The site on this probable nicotinate-nucleotide adenylyltransferase from Gammaproteobacteria posed a mixed chemical problem. Aromatic rings and small polar side chains lay among glycines and charges of both signs, so a binder had to cover nonpolar surface without stranding polar groups. All structures and binding effects described here were computed, and none was measured.

Target sequence: MFAHRSNTTSQLTSATGILGGTFDPIHFGHLRTALDIRQGLGLHEIRILPCHIPGHRASPIEKTEHRLEMIRLAIDDEPGLLLDPRECEKDQTSYTVHTLLEMREELGPDHSICLIMGMDSFCTLPHWHRWQEILTLCNIIVAHRPGSHFGTQVPLSSLLSRCRISHPSMLLEQPAGGIWMQHATNIAISSTQIRQLISQRKSARYLLPDAVWNYIQANQLYQFNSLK

Starting nanobody: QVQLVESGGGLVQAGDSLRLSCAASGLISSFGIMGWFRQAPGREREFVASINWSGSTVYGTDSVKGRFAISRDNAKNTMYLQMNSLKPEDTAVYYCAAEDRVGPPEDFEYWGQGTQVTVSS

A model of the two together, with the target as the first chain:
Amino acid sequence: MFAHRSNTTSQLTSATGILGGTFDPIHFGHLRTALDIRQGLGLHEIRILPCHIPGHRASPIEKTEHRLEMIRLAIDDEPGLLLDPRECEKDQTSYTVHTLLEMREELGPDHSICLIMGMDSFCTLPHWHRWQEILTLCNIIVAHRPGSHFGTQVPLSSLLSRCRISHPSMLLEQPAGGIWMQHATNIAISSTQIRQLISQRKSARYLLPDAVWNYIQANQLYQFNSLK
Amino acid sequence: QVQLVESGGGLVQAGDSLRLSCAASGLISSFGIMGWFRQAPGREREFVASINWSGSTVYGTDSVKGRFAISRDNAKNTMYLQMNSLKPEDTAVYYCAAEDRVGPPEDFEYWGQGTQVTVSS
């Protein structure tokens, strides 16, 4: 129903955030980042978008199925978080520009697509395949820790001077081209720490949802022997 | 499983040079990115430099770019940071990091334990 239009209503229905990563496993650091950004910026949805793990890393195919299931369990009760498995359904590692092209085709030219990344990843943006096209396809949200000094040591200072937006509402008003620096609570949890705890036969409880922890135990994931 | 081990840190005088090394085991990917980060006491971790498999580089600031050079020996699975004209403000723990894929991970996946660099005036 569109009996009364407001910019606020259009903004709420037309913006999708993308949080990429390995999610091996997904944990509260990922989940809080996604939820804080969705709620704080008014995005309609956040898509959790796990990457393909290359087969030449002696990883079994079951790891992809397990990563996907752990994500499903983790977001089951949160309606604004969705799983987008498209990169995992490919037979090779996807370039982000190609994933964004697919998303733009799916969502249309006027839908705001917001690529979410951390500061460390943002600094490496010039390494990415066809990286200069990324802002033609999406906005970028850089989730960073309070007190970070972006303005003096960011390797992309020229890009920021042209594209950094001054107010987050602009993310809902344009389909692409803006960079927003979002202050987010950074929870010091990593998938590597979780895998290390489990390999040492220590509990990972309280670092990720109970459903995910129960799944890890039931399937004996990340056990000491499996890491050898 | 990837392990990263830094070496080459130490105590030097302002104006000196140091070369840091980061040996990686268990991982080689043509999509991989390796990088150096540093953290001084009481400050947030900051990006120093990164390098991809093909040798393309990114530097954190113009000051670092003019004094530091990142390089990579893919045959030895080792990354280097040549630090010239060191200043007291370069004092920090330097961390090696690596990522096995190209694109936006929210964090680098693998981190070393760090090596201390101290520059006295």

Numbering runs sequentially along each chain, without antibody conventions. Every mutation was in the binder, made on the best design so far, called the parent sequence. Mutations came in groups, so individual effects could only be inferred.

## Round 1: positions 58 and 106

With V58→I and E106→G in place, predicted binding rose. In CDR2, isoleucine kept valine's contacts with the target's P126 and H127 and reached T124 instead of P155. In CDR3, glycine gave up glutamate's hydrogen bond to target H30 and bonded through its backbone to S121. The binder's G103 also gained backbone hydrogen bonds to target S94 and T96, suggesting that losing a side chain let the loop settle differently. Both mutations entered the parent sequence.

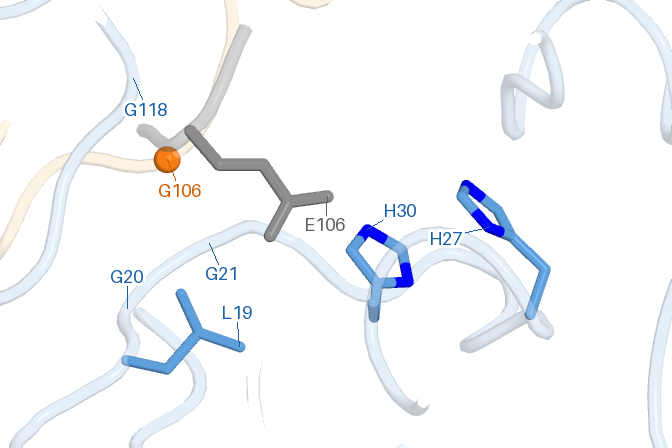
E106→G is shown with the old side chain gray, the new residue orange, and target residues including G20, H30 and G118 blue. Only one of the repeated predictions is pictured each time, with dashes for its possible hydrogen bonds; the text goes by what most predictions agree on, which may be fewer bonds.

## Round 2: positions 26, 102 and 109

The effect of G26→I, V102→W and E109→T was predicted to be strongly unfavorable for binding. In CDR3, E109 had formed a salt bridge with target R195, whereas short, neutral threonine only grazed T192. Tryptophan at 102 kept target T93 but lost Y95, and the pose shifted. Position 26 in CDR1 made no steady contact either way. The lost charge pair and added bulk were both plausible costs, and the parent sequence stayed.

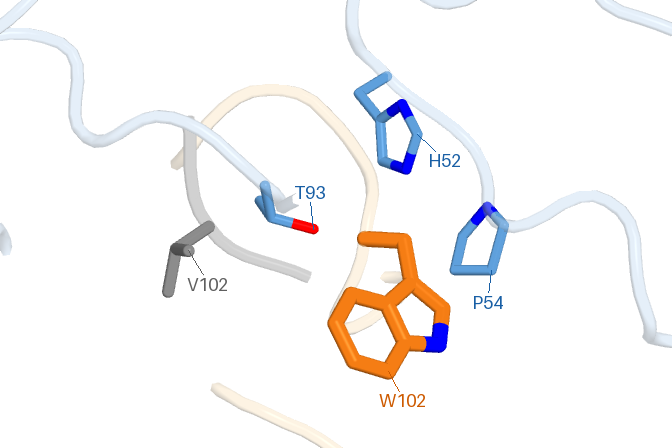
V102→W is shown near target H52, P54 and T93, with the old binder laid onto the new pose.

## Round 3: positions 51, 58 and 109

The binder carrying I51→P, I58→L and E109→F was predicted to bind far more weakly than the parent sequence. It could not be placed reliably, so its contacts were unknown. Proline removes a backbone hydrogen-bond donor and may have distorted CDR2, while phenylalanine could not replace glutamate's charge opposite target R195. The variant was dropped.

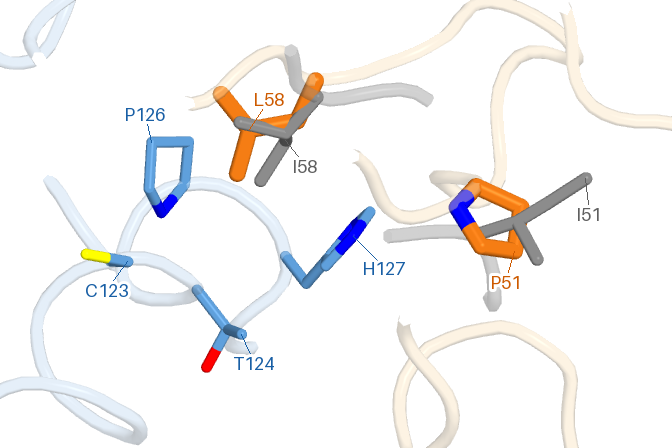
I58→L and I51→P are shown near target T124, P126 and H127, with the variant laid onto the earlier pose.

## Round 4: positions 58, 104 and 110

Modelled binding after I58→V, P104→W and Y110→F was reduced. Valine, one carbon shorter, lost target T124. In CDR3, P104 had rested against target L49, E87, T96 and T99; tryptophan kept L49 and T96 and reached I18, G20, G21 and C51. However, the binder's V102 left target T93 and Y95, so the large ring may have displaced its own loop. Position 110 remained peripheral. Nothing was kept.

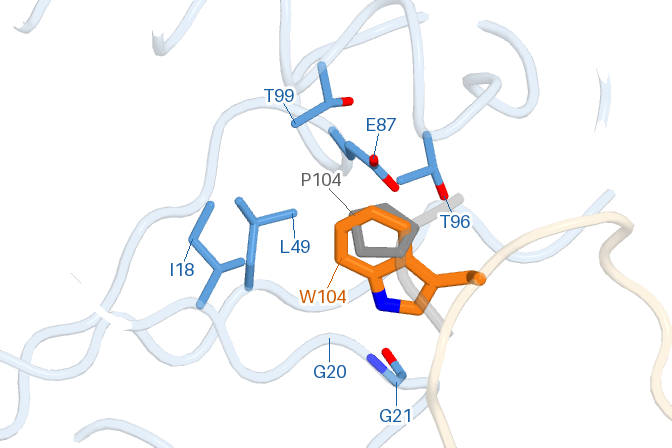
P104→W is shown among target I18, G20, G21, L49 and T96.

## Round 5: positions 108 and 110

With F108→W and Y110→L, engagement with the target was expected to be severely impaired. In CDR3, F108 had covered target D120, S121 and T124. Tryptophan added a hydrogen bond to the D120 backbone but lost S121. Leucine at 110 no longer brushed target I61 or R195, and the neighboring E109 lost its salt bridge. The new bond apparently did not offset these disturbances, and the parent sequence remained.

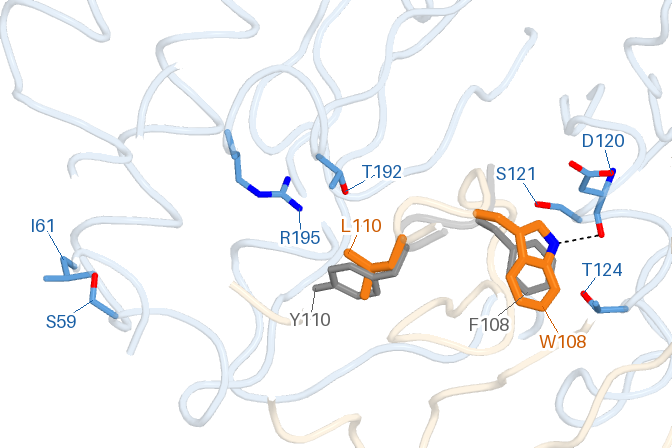
F108→W and Y110→L are shown with target D120, T124, T192 and R195.

## Round 6: positions 58, 103 and 106

With I58→R, G103→D and G106→A in place, predicted binding fell sharply. Arginine lost target T124, and alanine kept the backbone bond to S121. Aspartate at 103 gave up glycine's bond to target S94, but hydrogen-bonded to T96 and touched W128. The pose shifted, and the binder's V102 lost target T93 and Y95. With gains and losses so mixed, the contacts identified no single cause. The variant was set aside.

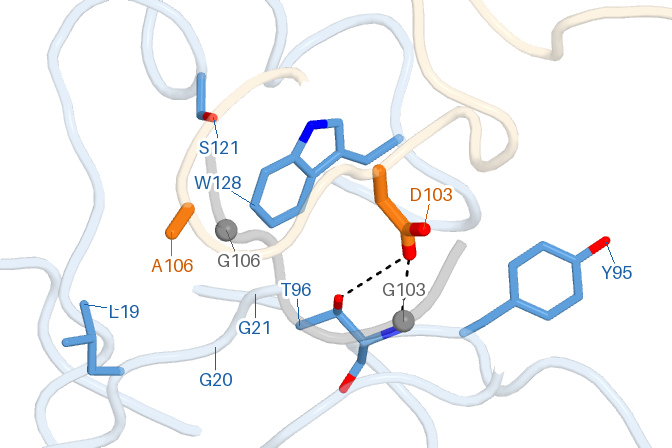
G103→D and G106→A are shown near target T96, S121 and W128, with the old binder laid onto the new pose.

## Round 7: positions 26, 50 and 104

G26→K, S50→T and P104→I together had an unfavorable predicted effect on binding. Lysine reached the target's terminal K228, and threonine in CDR2 preserved serine's hydrogen bond to H127. Isoleucine at 104 added target I18, G20 and L115 to its nonpolar contacts. These gains did not explain the decline, although proline restricts backbone motion and its removal may have loosened CDR3. The parent sequence was retained.

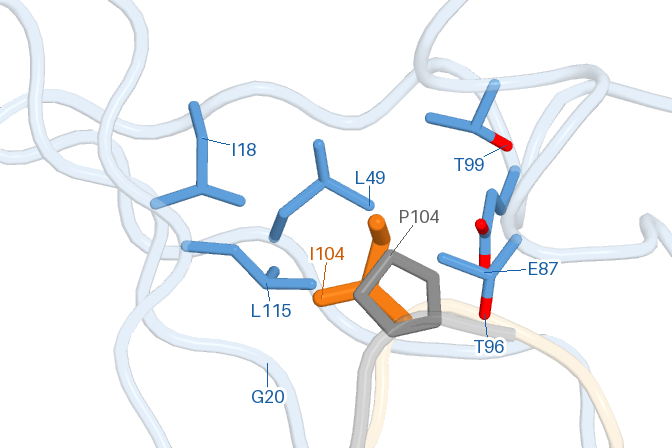
P104→I is shown among target I18, L49, T99 and L115.

## Round 8: positions 27, 59 and 102

The variant with L27→I, Y59→L and V102→I was modelled as binding much more weakly than the parent sequence. In CDR1, isoleucine traded a glancing contact with target A58 for contact with H56, while leucine in CDR2 lost a marginal one with Q153. I102 kept target Y95 but lost T93, and the adjacent G103 lost its bonds to target S94 and T96. Even one extra carbon may have unseated this turn. None of the three was kept.

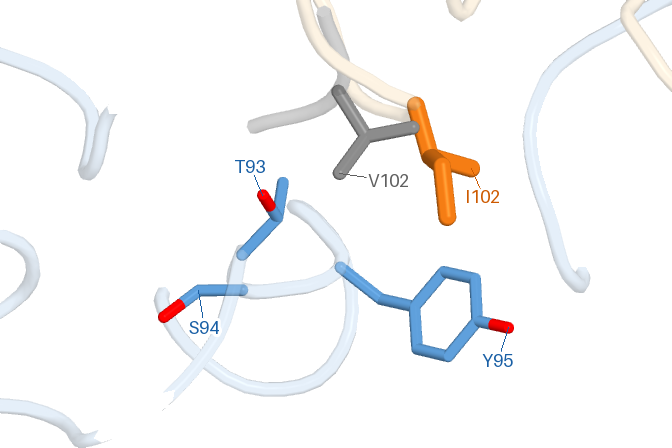
V102→I is shown beside target T93, S94 and Y95.

## Round 9: positions 33 and 51

After I33→H and I51→Y, computed binding was greatly reduced, and no dependable placement emerged. I33 in CDR1 had lain against target T124 and H127, a surface that a polar ring might fit less well. I51 had hardly met the target, so tyrosine, like proline earlier, may have disturbed the nanobody's own structure. The parent sequence stood.

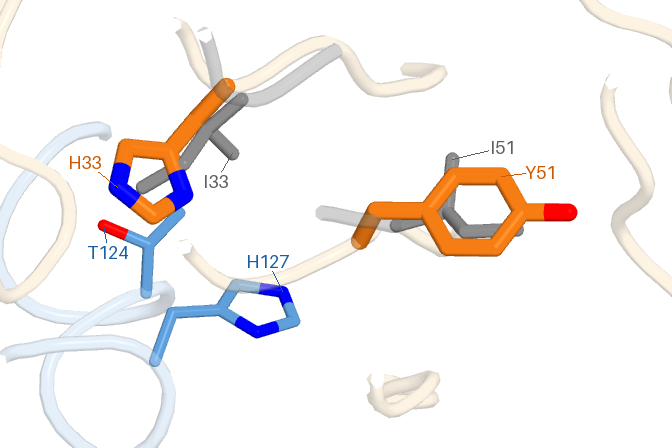
I33→H and I51→Y are shown near target T124 and H127, with the variant laid onto the earlier pose.

## Round 10: positions 30, 56 and 100

Once the binder took on S30→P, S56→D and D100→F, its predicted engagement was enhanced. In CDR3, phenylalanine met target I53 where aspartate had made no steady contact, a sensible nonpolar pairing. P30 in CDR1 stayed off the target, and D56 in CDR2, like serine, only brushed H127. The pose shifted: the binder's I28 reached target H56, and its R101 formed a salt bridge with E87. These gains may have outweighed V102's loss of target T93 and Y95. All three mutations joined the parent sequence.

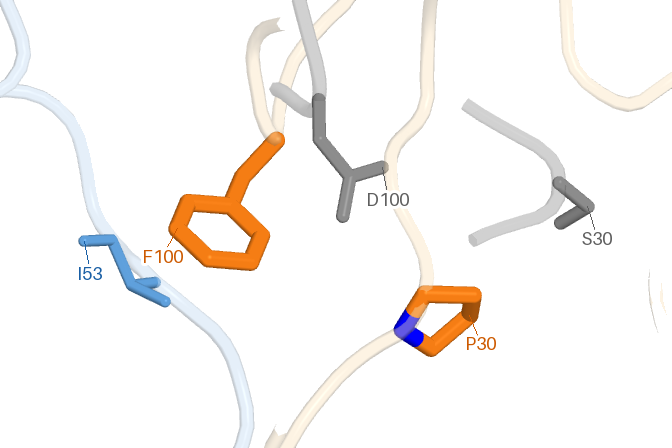
D100→F and S30→P are shown with target I53.

## Round 11: positions 52, 99 and 103

With N52→T, E99→D and G103→D in place, modelled binding rose. Threonine in CDR2 settled against target H127, which asparagine had only skimmed. Shortening residue 99 in CDR3 cost a hydrogen bond to target T22. D103 bonded to both the backbone and side chain of target T96 and touched W128, while the binder's E109 regained its salt bridge with R195. G103→D had also appeared in the much weaker round 6 variant, so its value probably depended on the surrounding sequence. All three were carried forward.

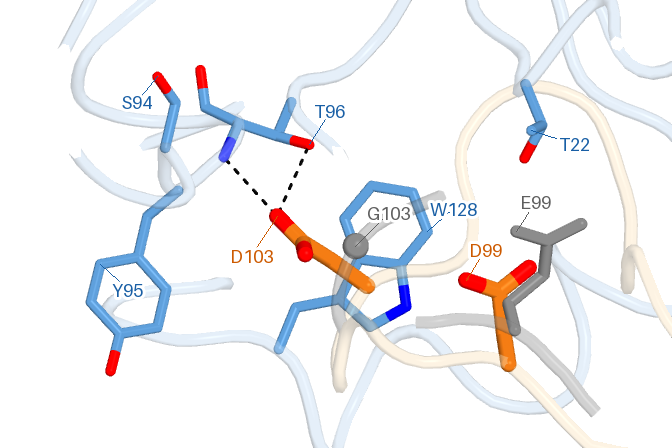
G103→D and E99→D are shown with target T22, T96 and W128.

## Round 12: positions 58, 106 and 108

The predicted effect of I58→H, G106→Q and F108→Y was highly unfavorable. Histidine kept target H127 but lost T124 and P126. G106 had paired its backbone with target G118, whereas glutamine touched L19 and bonded through its backbone to S121. Tyrosine lost F108's contacts with target D120 and T124. In the shifted pose the binder's I33 also left T124, so uncovering that residue was a plausible cost. The parent sequence was unchanged.

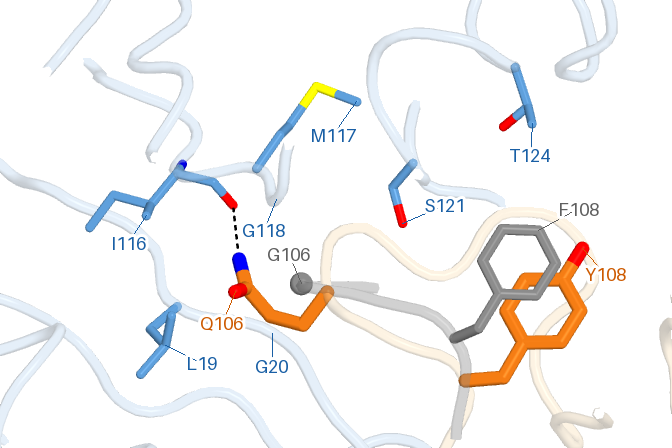
G106→Q and F108→Y are shown near target L19, G118, S121 and T124.

## Round 13: positions 56 and 104

A binder with D56→L and P104→I was predicted to bind more weakly than the parent sequence. D56 had by then formed a hydrogen bond with target H127, which leucine's hydrocarbon side chain could not replace. Isoleucine kept proline's backbone bond to target S121 but lost W128. New contacts from the binder's F47, V102 and D103 apparently did not compensate, and both mutations were discarded.

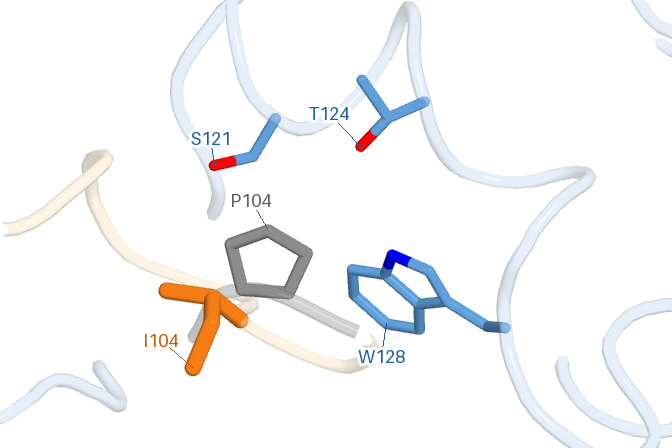
P104→I is shown near target S121, T124 and W128.

## Round 14: positions 100, 104 and 108

Expected binding after F100→N, P104→Y and F108→W was reduced. Asparagine exchanged a by now faint contact with target I53 for one with R57. Tyrosine left target W128 and hydrogen-bonded to the backbones of G21, L49 and C51, while W108 again bonded to the D120 backbone. The binder's D103 lost a hydrogen bond to target T96, so the larger rings may have gained contacts at a neighbor's expense. The parent sequence stayed.

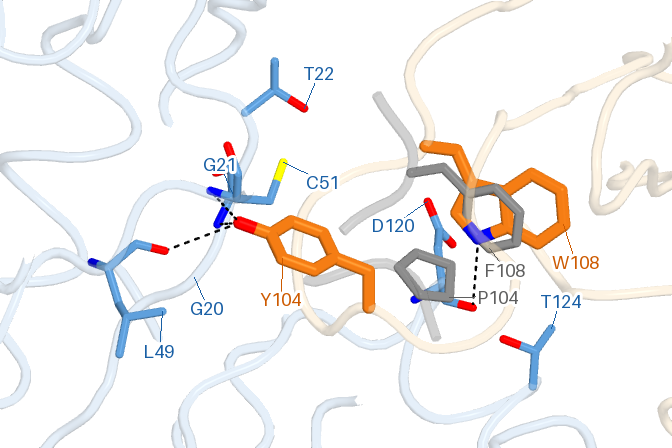
P104→Y and F108→W are shown among target G21, L49, C51 and D120.

## What the target wanted from a binder

The best design came from round 11 and was predicted to bind far better than the starting nanobody, with a confidently modelled interface. It carried S30→P, N52→T, S56→D, V58→I, E99→D, D100→F, G103→D and E106→G.

Final sequence: QVQLVESGGGLVQAGDSLRLSCAASGLISPFGIMGWFRQAPGREREFVASITWSGDTIYGTDSVKGRFAISRDNAKNTMYLQMNSLKPEDTAVYYCAADFRVDPPGDFEYWGQGTQVTVSS

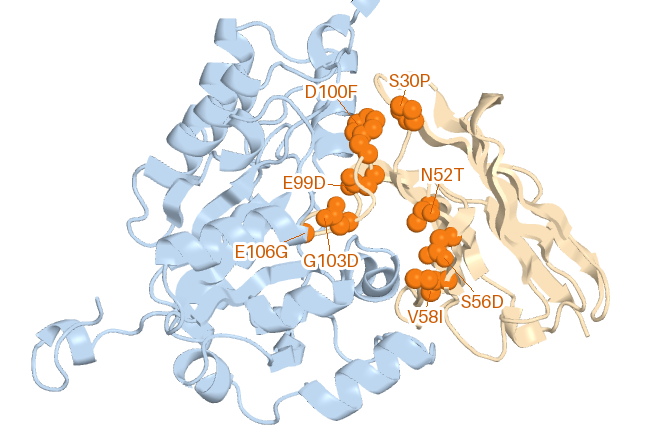
The final complex is shown with the target pale blue, the binder pale orange, and side chains that differ from the start as orange spheres.

The predictions favored covering the target's T124, P126 and H127 with nonpolar side chains: isoleucines at binder positions 33 and 58, and phenylalanine at 108. Small polar residues, the binder's S50, T52 and D56, completed the surroundings of H127. They also favored complementary charges, with binder R101 opposite target E87 and E109 opposite R195. The framework's E44 and R45, never varied, paired with target R145 and D120.

Within CDR3, the predictions favored compact residues: V102 against target Y95, D103 bonding to T96, P104 against W128, and G106 beside the G118 backbone. They disfavored variants that replaced I51 or P104, removed the charge at 109, or enlarged 102, 106 or 108, even when new contacts appeared, although none of these changes was tested alone.